# Mutating a minibinder against ribosomal protein S3AE

The target is ribosomal protein S3AE from Pseudomonadota.

Target sequence: MTAPFPIRKECPPGACICERERLLQDIDADLRVLQLTLQEEKRLVERLENLVDLADLERMQARLHAQLGITLRIAPSLNEVRSMRGIGIVVDEQSGLCRKTRQAIPAAIRRSLEQRPEIAYAILNGNDLLRDA

Starting minibinder: SEERERRERQRERLLREAREIVREVAEESGEPPEPGEVQLRFEDGIWVVVSVRASPAVQARALLLIRLFLLEQ

Predicted structure:
Amino acid sequence: MTAPFPIRKECPPGACICERERLLQDIDADLRVLQLTLQEEKRLVERLENLVDLADLERMQARLHAQLGITLRIAPSLNEVRSMRGIGIVVDEQSGLCRKTRQAIPAAIRRSLEQRPEIAYAILNGNDLLRDA
Amino acid sequence: SEERERRERQRERLLREAREIVREVAEESGEPPEPGEVQLRFEDGIWVVVSVRASPAVQARALLLIRLFLLEQ
Repeated sequence: MTAPFPIRKECPPGACICERERLLQDIDADLRVLQLTLQEEKRLVERLENLVDLADLERMQARLHAQLGITLRIAPSLNEVRSMRGIGIVVDEQSGLCRKTRQAIPAAIRRSLEQRPEIAYAILNGNDLLRDA
Repeated sequence: SEERERRERQRERLLREAREIVREVAEESGEPPEPGEVQLRFEDGIWVVVSVRASPAVQARALLLIRLFLLEQ
């Protein structure tokens, strides 16, 4: 069954594990991530490059999950020097989410932390305000 | 209360934008827009779209665009 809306083209062989063809055949599959056009993805990345404070990061984390099913995890390392580089920013693997997109989201957030280090300092101060549940 | 009134005004603003999105998608698809058939719900501090009444093509596209709109709010 062809999709009634624009979806991403197939990734080159070996580029990702999005399982596009299998998802298009599964009537119960969550197709939200496959529905993102390149322009919509770019807009999302740009929004994440311009976070304004920790509350904004936490809001975006919750909304990514609620609206798109994307799980974003942010946690400082417990065993290393507390620094911006010690903050782990990862998007979980999921069907339909290309590796390029999964890498672009953490990269955008890291750019926000570089532009507004006070957000990184809030994460590192150990108040446990991060949303990882 | 003030919180309930603030939430209701927010709901009204979001519904107006969501309905505009449905109208724009329907117009691009050559279909007449359906009046006022968007449902939003506030769940755990987040507005989510519950339903959009439209043809399958318009519905699928409008739902995604409304979700992206809500994500950016």

All structures and binding outcomes here are computed predictions, not measurements.

## L68→F

Does L68→F in the binder leave binding unchanged? No, predicted binding falls sharply. The leucine, in the binder's second helix, rests against target L36, E40 and L68. With phenylalanine, no reliable bound structure emerges, perhaps because the rigid ring fits this spot poorly. The starting design remains the running best.

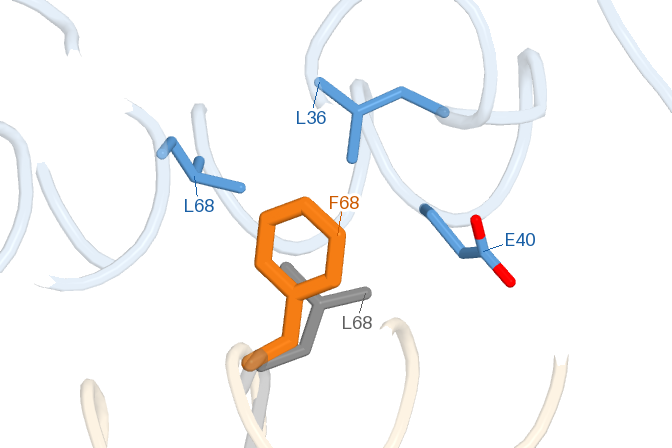
L68→F overlaid on the earlier pose, with the old side chain in gray, the new one in orange, and target L36, E40 and L68 in blue. Each close-up shows one of several predicted models, with close polar atoms joined by dashes; a bond that most other predictions lack is treated as absent in the text.

## R67→K

How would binding shift if the binder took on R67→K? It is predicted to weaken greatly. This helix 2 arginine lies against target Q67 and R32, despite sharing the latter's positive charge. Lysine keeps that charge but leaves the binder's placement uncertain, suggesting that arginine's reach or flat tip matters. Arginine stays.

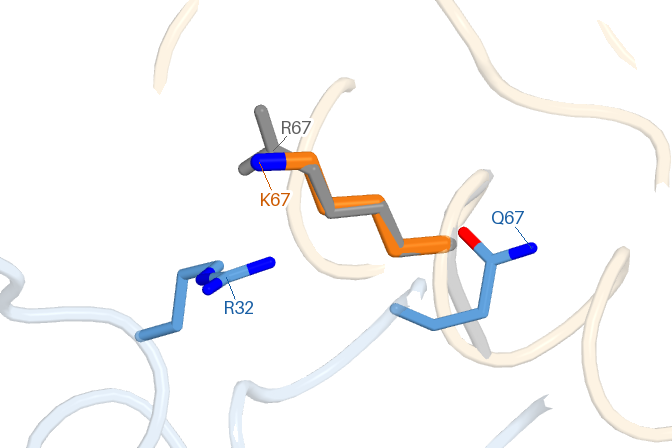
R67→K overlaid on the earlier pose, beside target R32 and Q67.

## L64→Y

If L64→Y were made, would you call the result a stronger or weaker binder? Much weaker, by prediction, so it is dropped. From helix 2, the leucine touches target Q35 and L36. The candidate has no convincing docked arrangement, possibly because tyrosine needs more room than this surface offers.

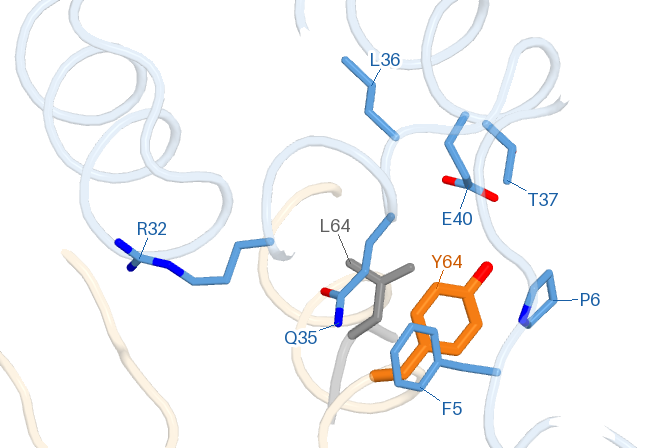
L64→Y among target residues including Q35, L36 and E40.

## I46→F

Is the I46→F candidate predicted to strengthen or weaken binding? To weaken it severely. I46, on the binder's second strand, meets target A62 and A66. These small helical residues may suit a compact side chain better than a ring, as the complex becomes doubtful with phenylalanine. Isoleucine is retained.

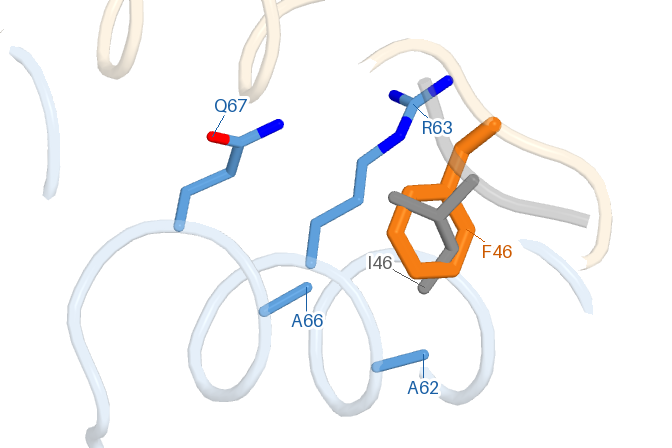
I46→F with target A62, R63, A66 and Q67.

## A60→S

So if I introduce A60→S, does binding go down? Yes, predicted binding drops, and alanine stays. Both side chains reach from helix 2 to target F5, so the contact itself survives. A plausible cost is placing serine's polar hydroxyl against a nonpolar ring.

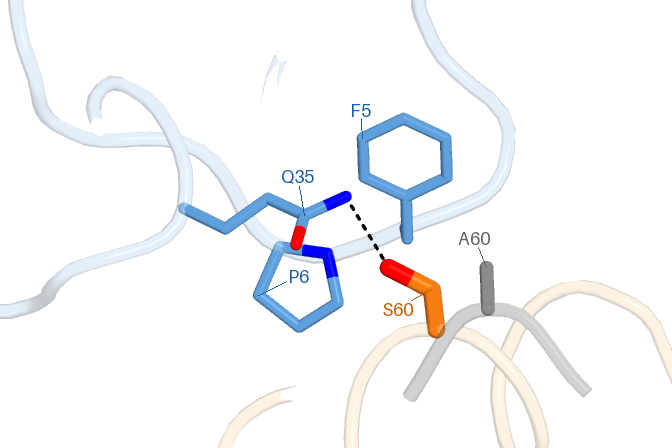
A60→S near target F5, P6 and Q35.

## R61→N and L71→K

Is the candidate with R61→N and L71→K a weaker or stronger partner? Far weaker in the prediction, with no dependable binding position, so neither mutation is kept.

In helix 2 of the running best, R61 forms a salt bridge with target E40. Binder L71 nestles among target L44, M60, L64, Q67 and L68 and makes a backbone hydrogen bond to target R63. Asparagine cannot form the salt bridge, and lysine brings charge to a mostly oily patch. Either could be responsible.

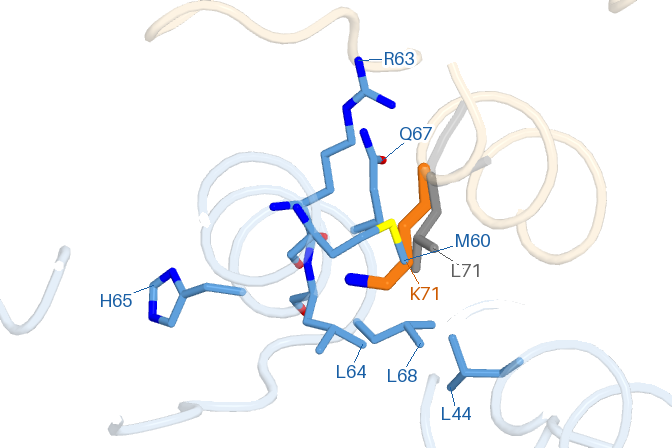
L71→K overlaid on the earlier pose, with target residues including L44, M60, L64 and L68.

## L70→Q

Does L70→Q leave binding unchanged? No, computed binding drops steeply, and the candidate is discarded. This helix 2 leucine only grazes target R63 and Q67, so its contacts do not explain why glutamine leaves the complex unresolved.

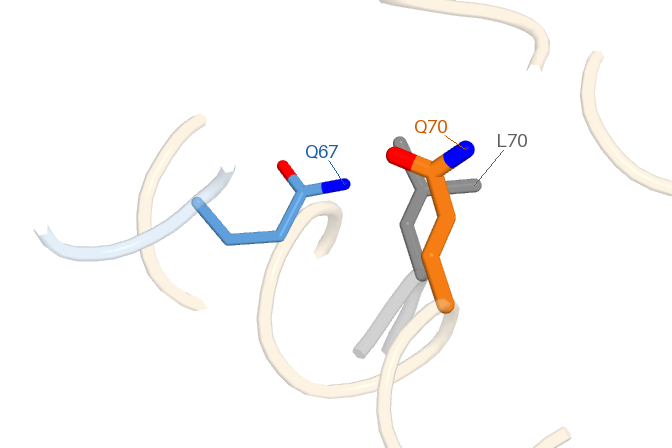
L70→Q overlaid on the earlier pose, beside target Q67.

## A57→L and R67→E

How would binding shift with A57→L and R67→E? It is expected to weaken greatly. Within helix 2, A57 skims target P4, while R67 meets target R32 and Q67. Glutamate could in principle attract that target arginine, yet the candidate cannot be placed reliably. The two effects cannot be separated, and both mutations are dropped.

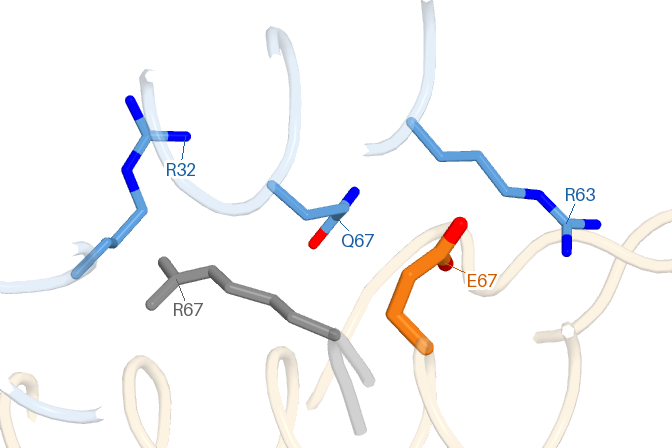
R67→E with target R32, R63 and Q67.

## R61→I and L70→F

If R61→I and L70→F were made, would the binder be stronger or weaker? Much weaker, as modelled, with no trustworthy bound arrangement. Isoleucine removes the charge that pairs with target E40, and phenylalanine adds bulk where leucine brushes target R63 and Q67. Which matters more is unclear, and neither goes forward.

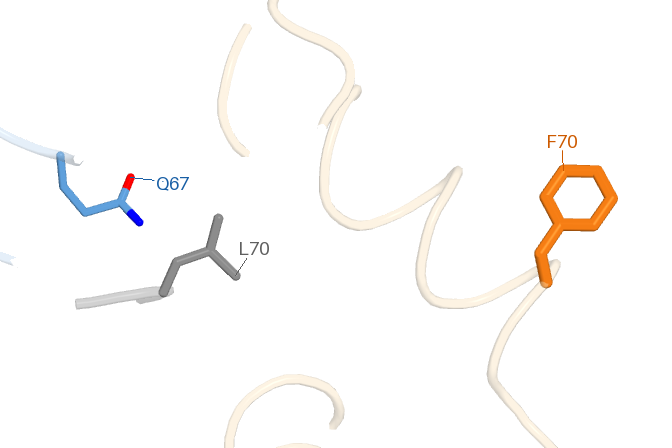
L70→F overlaid on the earlier pose, next to target Q67.

## A57→I and Q73→W

Are A57→I and Q73→W together predicted to strengthen or weaken binding? To weaken it by a wide margin. Binder A57 hardly reaches target P4, and the terminal Q73 makes a backbone hydrogen bond to target R63. Both replacements add hydrophobic bulk, but the docking is too uncertain to reveal a cause. The running best is unchanged.

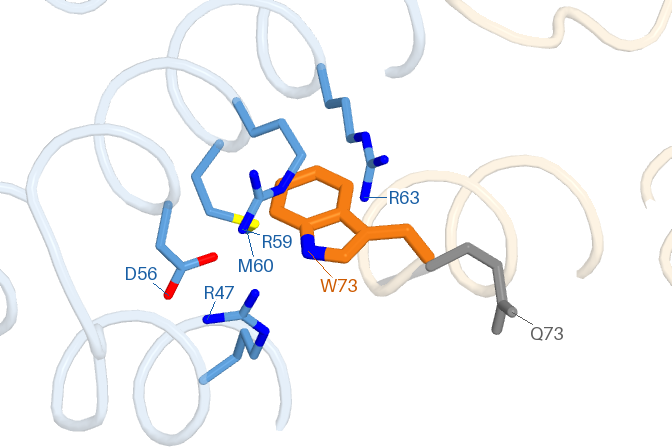
Q73→W overlaid on the earlier pose, with target residues including R47, M60 and R63.

## L70→Y

So if I introduce L70→Y, does binding go down? Yes, predicted binding plunges, and leucine stays. Its light contact with target R63 and Q67 gives way to an ill-defined complex. Since candidates with glutamine and phenylalanine here also fare badly, leucine may help support the binder's own fold.

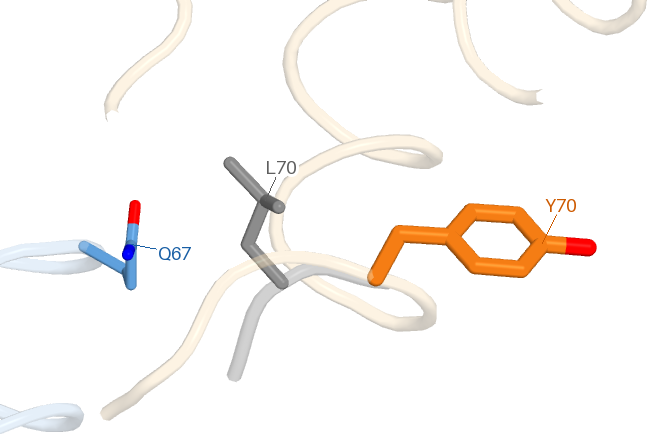
L70→Y overlaid on the earlier pose, near target Q67.

## A57→S

Is the A57→S candidate a weaker or stronger partner? Far weaker, the prediction suggests, so it is set aside. With serine the binder finds no clear seat on the target, which alanine's faint contact with target P4 does not explain.

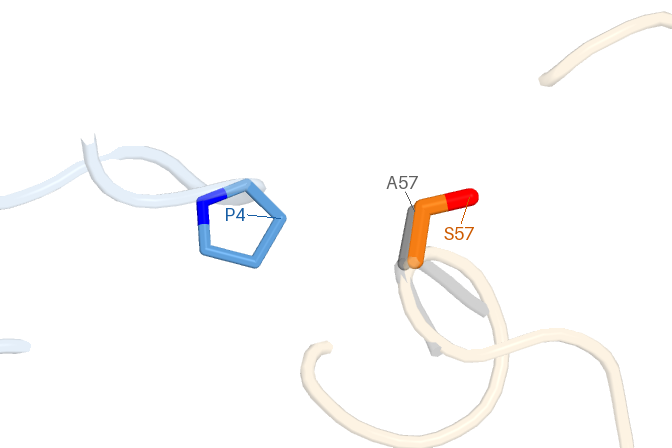
A57→S overlaid on the earlier pose, beside target P4.

## L71→I

Does L71→I leave binding unchanged? No, predicted binding goes up, and this becomes the running best. Isoleucine gives up contact with target L44 and L64 but keeps M60, Q67 and L68. It also leans on target R63 while preserving the backbone hydrogen bond there.

Its neighbors gain too: binder L70 settles against target Q67, and binder E72 adds packing and a backbone hydrogen bond with target R47. Isoleucine is still hydrophobic but branches closer to the backbone, which may seat the end of helix 2 more snugly.

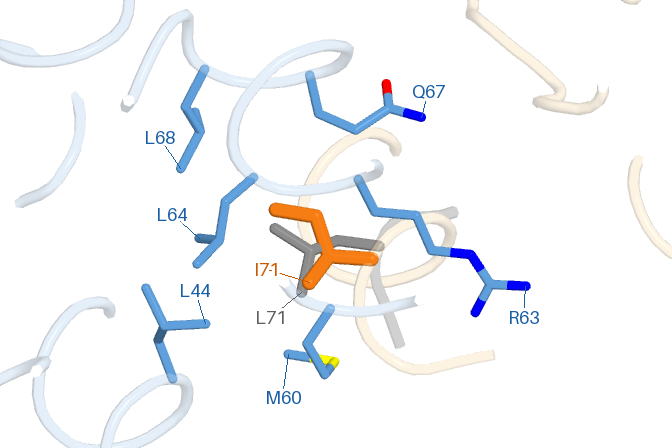
L71→I with target L44, M60, R63, L64, Q67 and L68.

## I71→V and E72→N

How would binding shift with I71→V and E72→N? It is predicted to weaken sharply, so neither is kept. The shorter valine no longer reaches target M60. Neutral asparagine loses glutamate's salt bridge with target R43 and its backbone hydrogen bond to target R47.

Binder I46, R67 and L70 also lose their packing against target A66, R32 and Q67, respectively. A new backbone hydrogen bond from binder Q73 to target R47 apparently cannot compensate. Either mutation, or both, could drive this loosening.

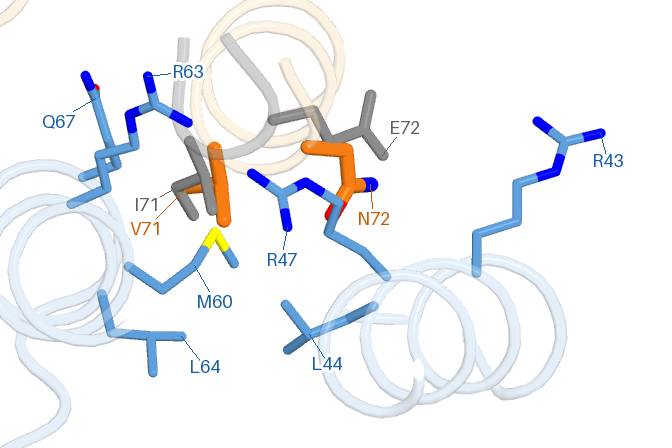
I71→V and E72→N with target residues including R43, R47, M60 and R63.

## E17→A and L64→A

If E17→A and L64→A were made, would you call the result stronger or weaker? Stronger, by prediction, and both join L71→I in the running best. Position 17, in helix 1, has no lasting target contact before or after. At 64, leucine touches target Q35 and E40, while alanine touches only Q35.

Nearby, binder R61 gains a hydrogen bond to the backbone of target Q35. Binder R67 also hydrogen-bonds to that glutamine, and its charge no longer sits close to that of target R32. Binder L68 adds contact with target L44. A smaller residue at 64 may give these neighbors room, which fits the tyrosine result, but E17→A could also contribute.

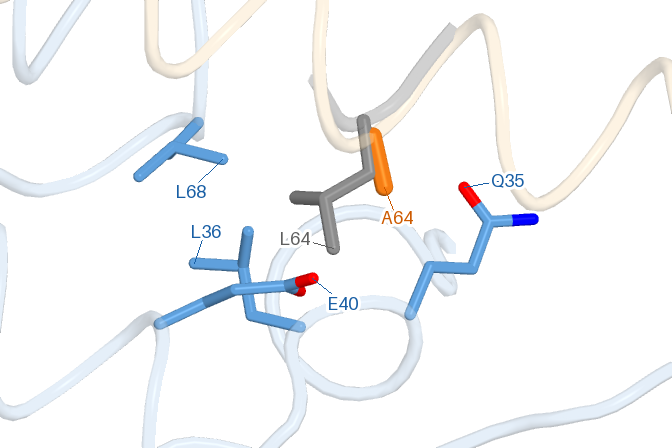
L64→A with target Q35, L36, E40 and L68.

## I71→K

Is I71→K predicted to strengthen or weaken binding? To weaken it drastically, so isoleucine stays. Where isoleucine fits against target M60, R63, Q67 and L68, lysine yields no credible complex. Burying a positive charge among hydrophobic residues, next to an arginine, is probably costly.

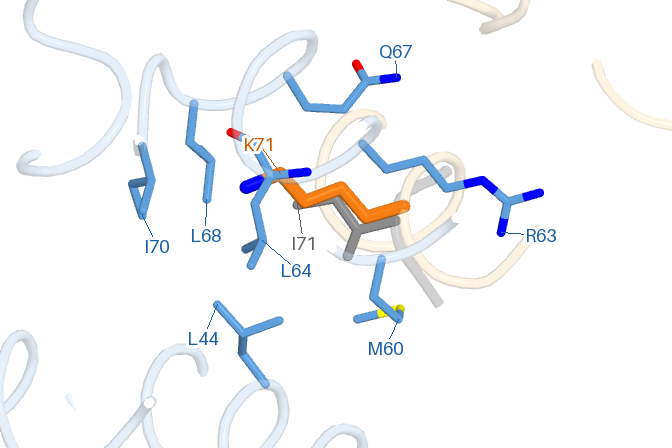
I71→K overlaid on the earlier pose, with target residues including M60, R63, Q67 and L68.

## A57→S on the updated binder

So if I introduce A57→S now, does binding go down? No, predicted binding holds about steady, and the running best keeps alanine. Either residue only brushes target F5 and P6. The same mutation is very damaging in the starting design, so the improved interface may be more tolerant of changes at its edge.

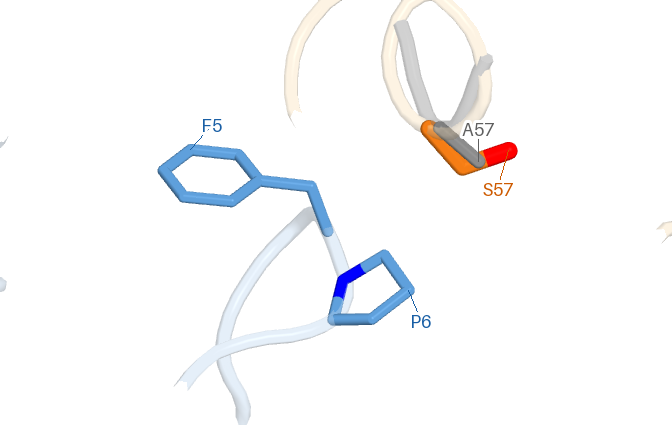
A57→S near target F5 and P6.

## What this target wants from a binder

The best design carries E17→A, L64→A and L71→I. It is predicted to bind far better than the starting design, with a confidently modelled interface.

Final sequence: SEERERRERQRERLLRAAREIVREVAEESGEPPEPGEVQLRFEDGIWVVVSVRASPAVQARALALIRLFLIEQ

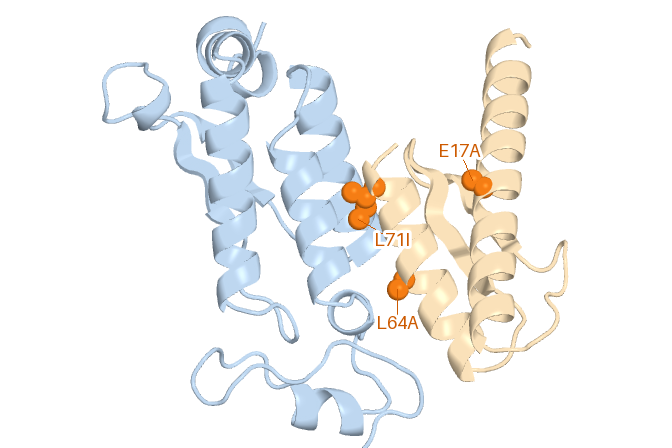
The final complex, with the target in pale blue, the binder in pale orange and the side chains that differ from the start as orange spheres.

The predictions favor a binder helix that lays nonaromatic, hydrophobic side chains on the target. Binder I71 meets target M60, R63, Q67 and L68, binder L68 meets target E40, R43 and L44, and binder L70 rests on target Q67. From the strand, binder I46 covers target A62 and A66, while binder W47 makes a backbone hydrogen bond to target Q67.

Around these, the favored design pairs binder R61 with target E40 and binder E72 with target R43, and uses its R61 and R67 to hydrogen-bond to target Q35. Small alanines suit binder position 60, against target F5, and apparently 64, against target Q35.

The predictions argue against aromatic rings at binder positions 46, 64, 68 and 70, lysine at 67 or 71, serine at 60 and glutamine at 70. They also disfavor shortening 71 while removing the charge at 72.